User: The target is a DUF4240 domain-containing protein from Actinomycetes.

Target sequence: MTDDGRRDLARMRASARVWPELRCEPGPDAGFPEDVNFERRAEVLRALQHDRRPGDLELVRWLLAQEVAQCRRSWGLAEETQLAGYLLAEYRQVEDVWLQWDLKSANFDTQCGYDGLYLVAAGVTATIEFVRASEHADRDAVLAYLHNADGVPEWSEPELAAWFAARREWFPATPG

Starting minibinder: KLIPEYTNEELLEHALATVAWARAGKVPKEYAYELIENALAYLDFETADPELVEEVLEWIREYER

Predicted complex (target, then binder):
Amino acid sequence: MTDDGRRDLARMRASARVWPELRCEPGPDAGFPEDVNFERRAEVLRALQHDRRPGDLELVRWLLAQEVAQCRRSWGLAEETQLAGYLLAEYRQVEDVWLQWDLKSANFDTQCGYDGLYLVAAGVTATIEFVRASEHADRDAVLAYLHNADGVPEWSEPELAAWFAARREWFPATPG
Amino acid sequence: KLIPEYTNEELLEHALATVAWARAGKVPKEYAYELIENALAYLDFETADPELVEEVLEWIREYER
Repeated sequence: MTDDGRRDLARMRASARVWPELRCEPGPDAGFPEDVNFERRAEVLRALQHDRRPGDLELVRWLLAQEVAQCRRSWGLAEETQLAGYLLAEYRQVEDVWLQWDLKSANFDTQCGYDGLYLVAAGVTATIEFVRASEHADRDAVLAYLHNADGVPEWSEPELAAWFAARREWFPATPG
Repeated sequence: KLIPEYTNEELLEHALATVAWARAGKVPKEYAYELIENALAYLDFETADPELVEEVLEWIREYER
């Protein structure tokens, strides 16, 4: 976590007009890595990791949406992209299943390495019921993804709890 | 877990682009290795272009050296 990341976080909390300064933006070498603001967003995400606030939900949603945009334009799955998903997961909102699915399905590397448990962060049963009742274009794909071949939910509530415990160890709130 | 469906051409394009970025110093070698190994895990070696496969494997051998 750097002083620059803390300063950007404070600016973003103070005004949503700052957020576009950190948007996913293709560089001259629009391959890999392609996003000129990736490092700035990564520093903000690290600052958020160590200074979480209930009021940051919309900011975290916006930051993860930028990671989705990056992943849709290129290959890869960076650790800070996973951090953004984890920070959102801790807010436990069922409606964020769609943004988590956007990331999970964004490219080959996210499909291989981004945990499916991010999708059910609000609770396995709660998320399935929310998706089933939704009119979202991805409804059927997500429902199929959340169940195994026998039609039983892919993950259990204890597995989700264990997953959160592991994520908190990987992305600790307290530096060092 | 989601199982991706990608052709050999797409997987090799990804792996070779990653090799090029790693050689240019634009991504860490350890990160490139992870991405390349993922692509190779889904590659059908029986039908993949052997010259392109060899180019990717050569970089792997350099990295592991």

Reply: All structures and binding outcomes here come from computed models of the complex, not from measurements.

User: What does Tyr42Phe do to the binder in the first round?

Reply: Tyr42, in helix 2, rests against the target's Phe108 and Cys112. The substitution is predicted to improve binding, so this variant becomes the template for further changes. Phe42 keeps both partners, while binder Pro4 loses contact with target Gln111. This nonpolar patch probably prefers a ring without a hydroxyl.

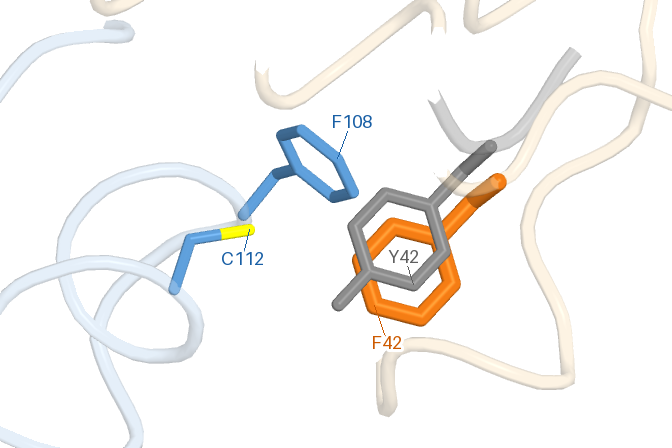
Tyr42Phe beside target Phe108 and Cys112, with the old side chain gray, the new one orange and target residues blue. Dashes in these pictures mark polar contacts in a single prediction; the text follows the consensus of the predictions, so the two can differ.

User: What about Val19Ile + Glu37Gln?

Reply: Neither Val19 in helix 1 nor Glu37 in helix 2 touches the target consistently. The pair ranks far lower and is dropped. Target Phe32 loses contact with binder Tyr31 and Leu35 and meets Lys26 instead, suggesting that substitutions outside the interface can shift how the helices sit.

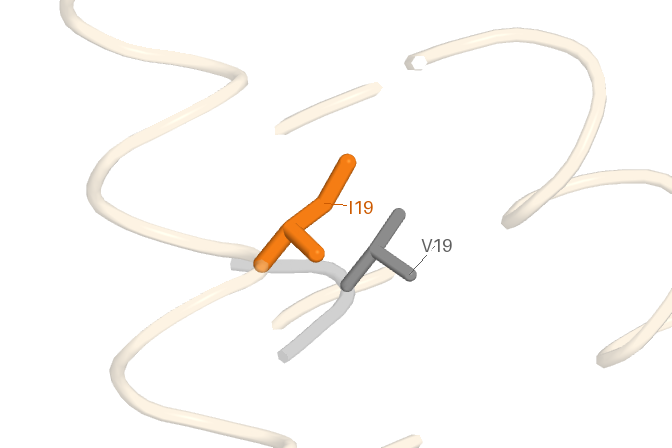
Val19Ile, with no target residue near enough to draw.

User: How does Leu11Val fare?

Reply: Leu11, in helix 1, lies against target Phe108. The predicted effect is strongly negative, and the template stays. The variant has no reliable placement on the target. Valine is shorter and less suited to helices, so it may both fall short of Phe108 and unsettle helix 1.

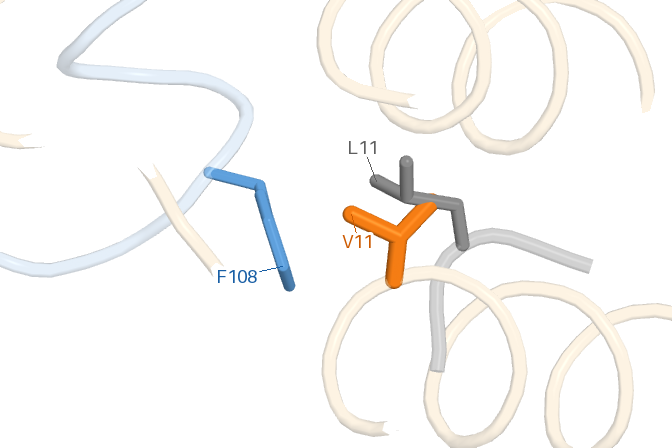
Leu11Val next to target Phe108.

User: And Ile3Val + Tyr6Phe?

Reply: Both sit in the binder's N-terminal loop. Ile3 touches target Phe108 and Gln111, and its backbone hydrogen-bonds to Gln111. Tyr6 contacts target Trp75 and Phe108 and hydrogen-bonds to the latter's backbone. This variant ranks far below the template, with no dependable bound arrangement. Losing the tyrosine hydroxyl could be responsible, but this round cannot separate the substitutions.

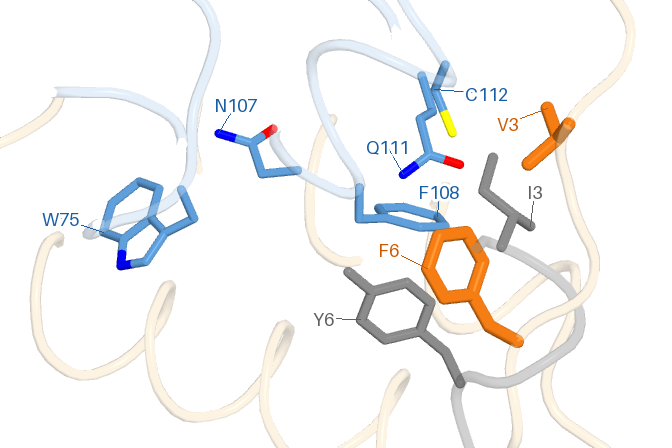
Ile3Val + Tyr6Phe among target Trp75, Phe108, Gln111 and Cys112.

User: What happens with Tyr6Trp + Tyr31Ile?

Reply: Tyr6 bridges target Trp75 and Phe108. Tyr31, in helix 2, lies against target Phe32 and Leu77 and hydrogen-bonds to the Leu77 backbone. The pair is predicted to impair binding severely and is discarded. Its position on the target is uncertain, perhaps because two aromatic anchors change at once.

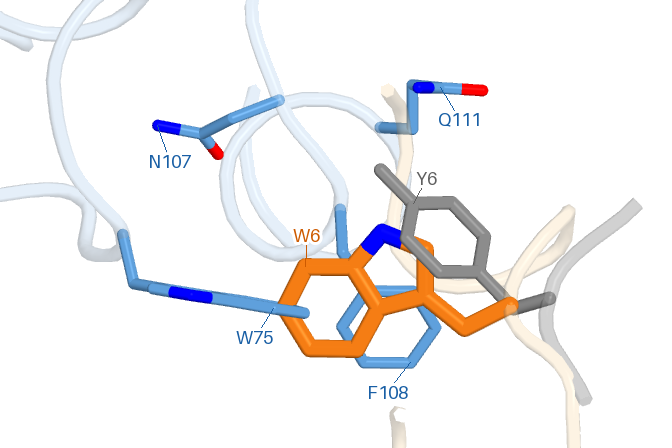
Tyr6Trp overlaid on the template's pose, near target Trp75, Phe108 and Gln111.

User: What does Ala17Arg do?

Reply: Ala17, in helix 1, has no stable target contact. The variant ranks lower, so alanine stays. Arg17 only grazes target Trp75. In the binder's loop, Ile3 gains contact with target Cys112, while Pro4 touches target Gln111 and Tyr6 hydrogen-bonds to it. These gains do not explain the decline.

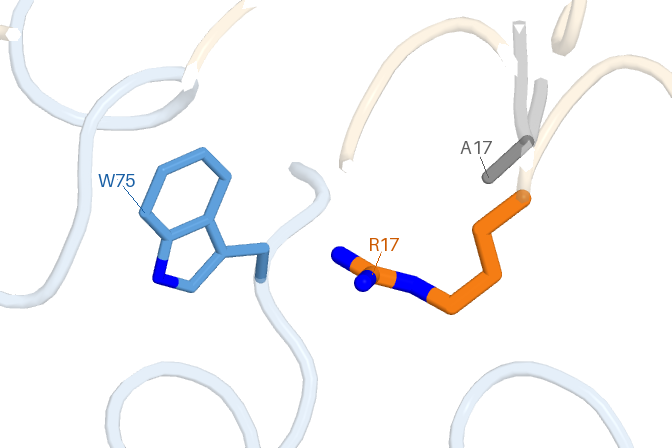
Ala17Arg beside target Trp75.

User: How about Pro4Asp + Lys29Pro?

Reply: Neither Pro4 in the loop nor Lys29 in helix 2 steadily engages the target. The predicted effect is positive, and both substitutions enter the template. The new residues make no steady contact either, but binder Ile3 now reaches target Cys112, and binder Trp21 reaches target Gly31. Altered backbone preferences may help seat the binder, though neither substitution can be credited alone.

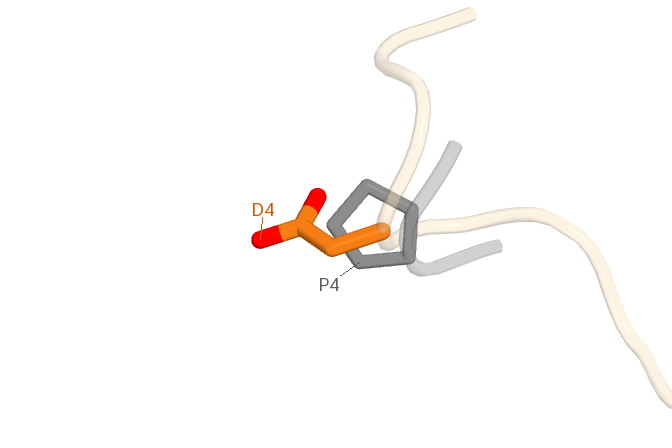
Pro4Asp, with no target residue within drawing range.

User: What comes of Tyr6Trp + Ala39Ser?

Reply: Tyr6 still contacts target Trp75 and Phe108, and Ala39 in helix 2 just brushes Phe108. The pair ranks much lower and is set aside. Trp6 keeps Phe108 but loses Trp75 and the backbone hydrogen bond, while Ser39 remains marginal. Contacts also shift at binder His14, Trp21 and Lys26. Both Trp6 variants fare badly, hinting that the larger ring fits poorly, although each carries another substitution.

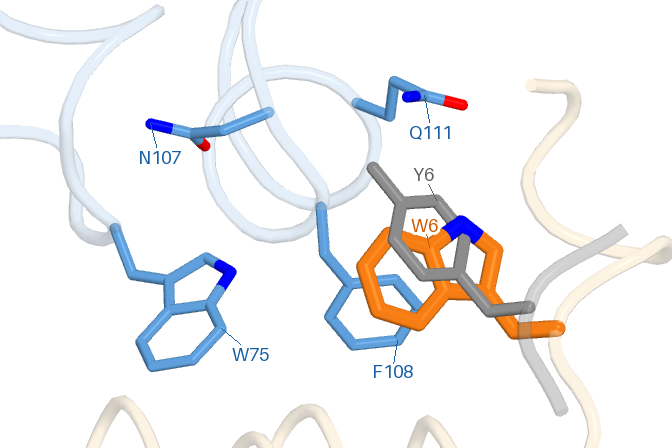
Tyr6Trp with target Trp75, Asn107, Phe108 and Gln111.

User: And Glu10Lys + His14Gln?

Reply: In helix 1, Glu10 skims target Trp75, while His14 sits against target Trp75 and Asp109 and hydrogen-bonds to Asp109. The predicted effect is sharply negative, leaving the template unchanged. No trustworthy complex emerges. Glutamine may be unable to replace a ring that both packs and hydrogen-bonds, and the charge reversal could also contribute.

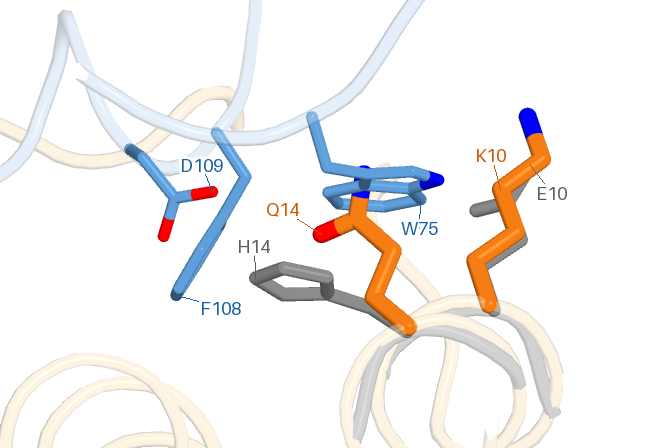
Glu10Lys + His14Gln overlaid on the template's pose, near target Trp75, Phe108 and Asp109.

User: What is the effect of Asn38Thr + Phe42Tyr?

Reply: From helix 2, Asn38 touches target Cys112 and Phe42 touches target Phe108. Together the substitutions are predicted to impair binding greatly, and neither is kept. Each new residue contacts both Phe108 and Cys112, while binder Trp21 loses target Gly31. Restoring the hydroxyl plausibly hurts, as the first round suggests, and threonine's branching may strain the helix.

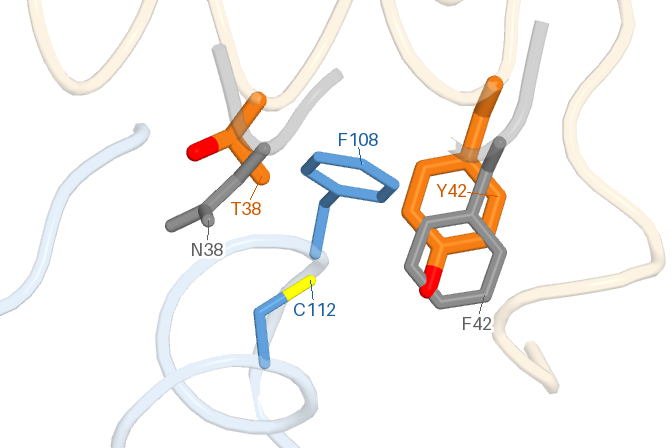
Asn38Thr + Phe42Tyr facing target Phe108 and Cys112.

User: How does Lys1Gln + Asn38Thr compare?

Reply: The backbone of the N-terminal Lys1 hydrogen-bonds to target Gln111, and Asn38 meets target Cys112. This pair ranks far lower, so the template holds. The binder cannot be placed with confidence. Glutamine could offer the same backbone bond, so suspicion falls on threonine, shared with the previous round but not isolated.

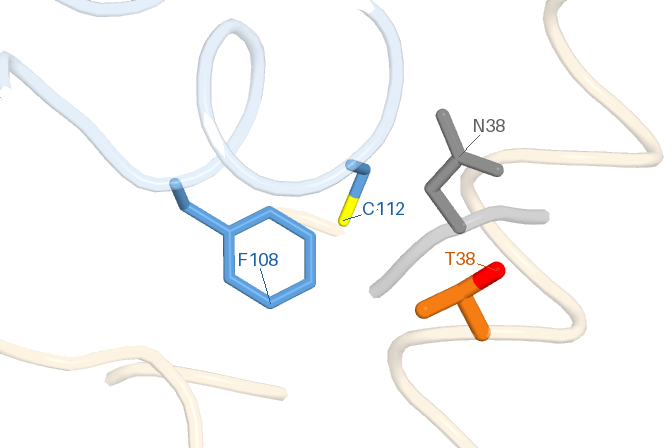
Asn38Thr near target Phe108 and Cys112.

User: What about His14Ile + Phe42His?

Reply: His14 engages target Trp75 and Asp109, and Phe42 leans on target Phe108. The predicted effect is strongly negative, and the pair is dropped. No reliable binding mode appears. Isoleucine's side chain cannot hydrogen-bond to Asp109, and histidine brings polarity to a nonpolar patch, so either could be at fault.

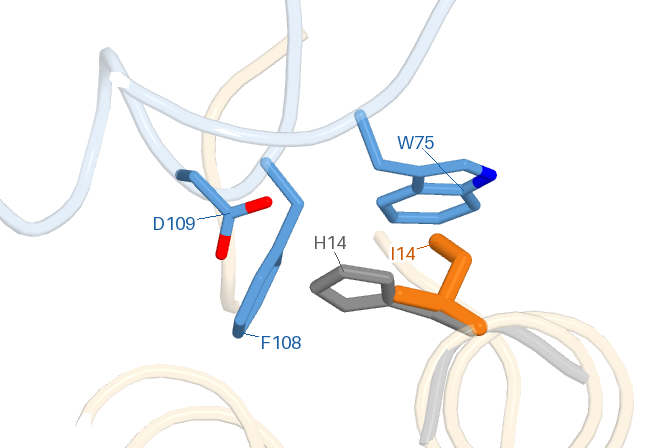
His14Ile overlaid on the template's pose, beside target Trp75, Phe108 and Asp109.

User: What happens with Ile3Val + Ile60Val?

Reply: Ile3 contacts target Phe108, Gln111 and Cys112, whereas Ile60 in helix 3 has no regular target partner. The variant ranks higher and becomes the template. Val3 gives up Cys112 but keeps the other contacts and the backbone bond to Gln111, and Val60 gains none. The contacts do not account for the improvement. Valine's acceptability here does point toward Tyr6Phe as the problem in the fourth round, though the template differs.

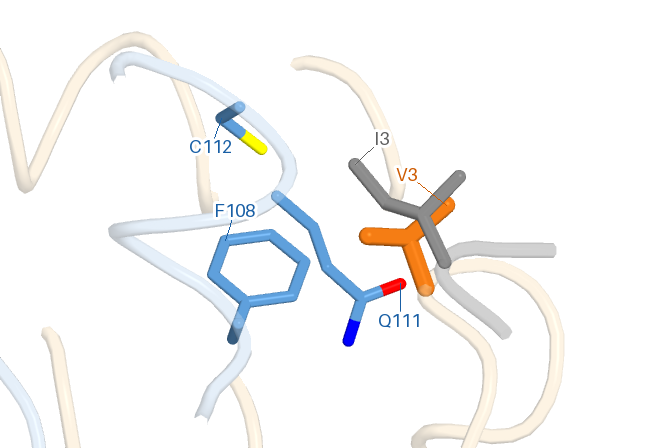
Ile3Val alongside target Phe108, Gln111 and Cys112.

User: What does Ala17Arg do on this template?

Reply: Ala17 still lacks a steady target contact. The ranking is essentially unchanged, and alanine is retained. Arg17 finds no lasting partner either. Its earlier cost apparently depends on the surrounding sequence, but it helps in neither setting.

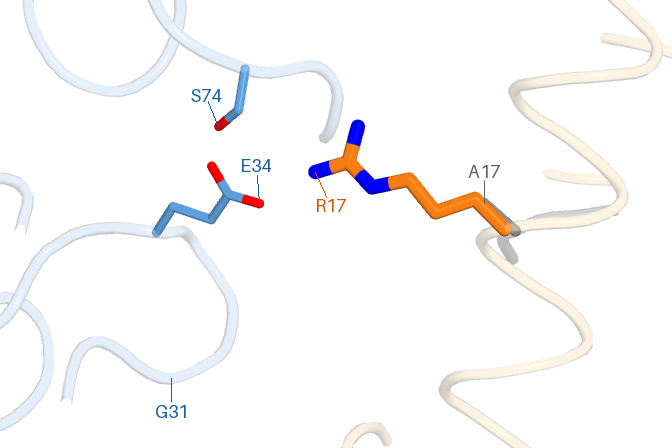
Ala17Arg with target Gly31, Glu34 and Ser74.

User: And Glu10Lys + Tyr31Phe?

Reply: Glu10 lightly touches target Trp75, while Tyr31 contacts target Phe32 and Leu77 and bonds to the Leu77 backbone. The pair is predicted to impair binding heavily and is not adopted. Its bound position is unresolved. The missing hydroxyl may matter, but Glu10Lys also appears in another poorly ranked pair, so the cause remains open.

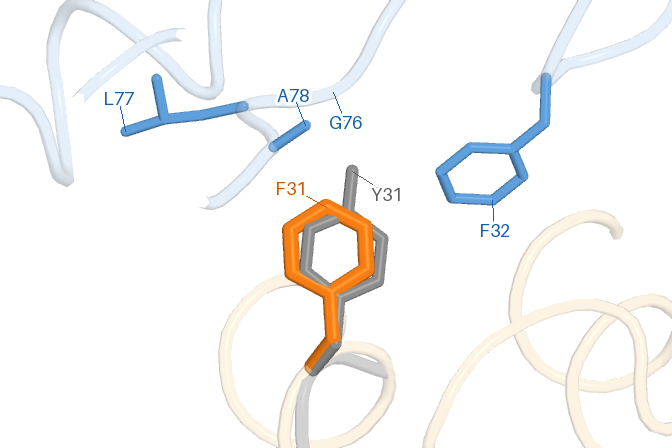
Tyr31Phe overlaid on the template's pose, near target Phe32, Gly76 and Leu77.

User: How does Trp21Ile + Leu52Glu fare?

Reply: Trp21, in helix 1, rests on target Phe32, and Leu52, in helix 3, makes no consistent target contact. The predicted effect is positive, and both join the template. Ile21 keeps the Phe32 contact, while Glu52 stays out of the interface. A smaller hydrophobic residue seems sufficient at 21, and glutamate may suit helix 3, but their contributions cannot be separated.

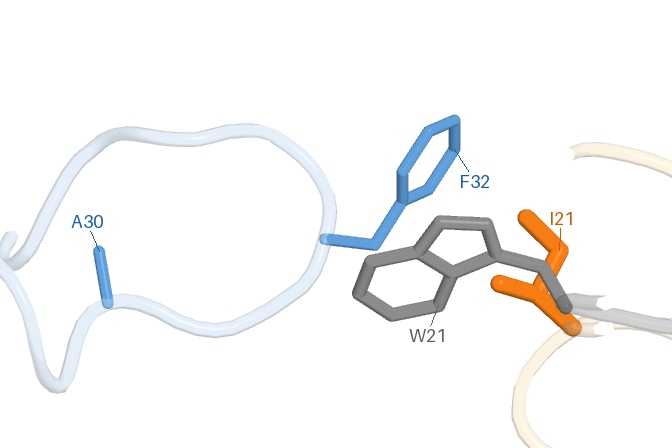
Trp21Ile beside target Ala30 and Phe32.

User: What comes of Tyr6Lys + Leu11Arg?

Reply: Tyr6 lies against target Trp75 and Phe108, and Leu11 also meets Phe108. The variant ranks far lower, so the template stands. No convincing complex is predicted, probably because flexible, charged side chains replace the hydrophobic cover around Phe108.

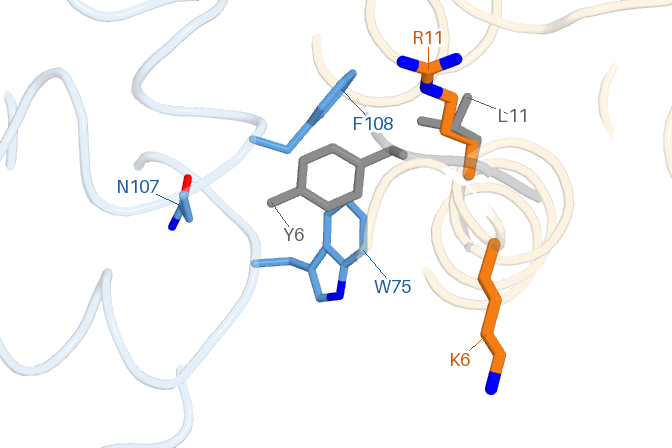
Tyr6Lys + Leu11Arg overlaid on the template's pose, near target Trp75, Asn107 and Phe108.

User: Which design is best overall?

Reply: The one carrying Ile3Val + Pro4Asp + Trp21Ile + Lys29Pro + Tyr42Phe + Leu52Glu + Ile60Val. It ranks far higher than the start, with a confidently predicted interface.

Final sequence: KLVDEYTNEELLEHALATVAIARAGKVPPEYAYELIENALAFLDFETADPEEVEEVLEWVREYER

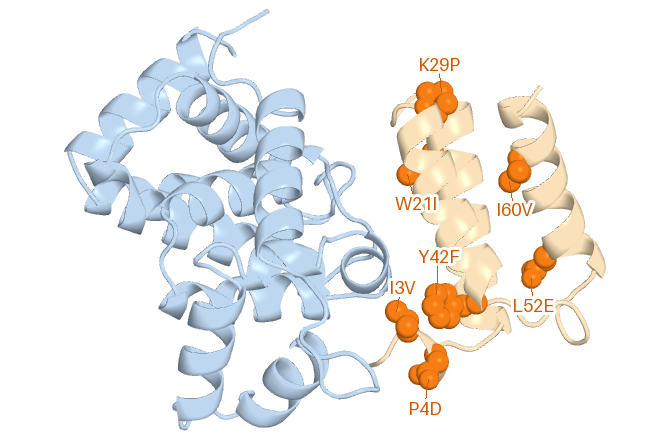
The final complex, with the target pale blue, the binder pale orange and side chains that differ from the start as orange spheres.

User: What does this target want from a binder?

Reply: The predictions favor hydrophobic cover around target Phe108, supplied by binder Val3, Tyr6, Leu11 and Phe42. Single substitutions give the clearest preferences: leucine over valine at 11, and phenylalanine over tyrosine at 42. Target Phe32 anchors a second patch, met by binder Ile21, Val27 and Tyr31, with binder Leu35 nearby against target Gly76 and Asp109.

The favored design also keeps specific polar contacts. Binder His14 rests on target Trp75 and bonds to Asp109, binder Tyr31 bonds to the target's Leu77 backbone, and the binder's backbone at 1 and 3 bonds to target Gln111. Paired substitutions suggest, less firmly, retaining tyrosine at 6 and 31, histidine at 14, glutamate at 10, and asparagine at 38 against target Cys112.

The predictions argue against bringing charged or more polar side chains up to target Phe108, and show no benefit from arginine at binder position 17. They leave more room for change at 3, 4, 21, 29, 52 and 60, although even residues without target contacts, such as 19 and 37, cannot be assumed free to vary.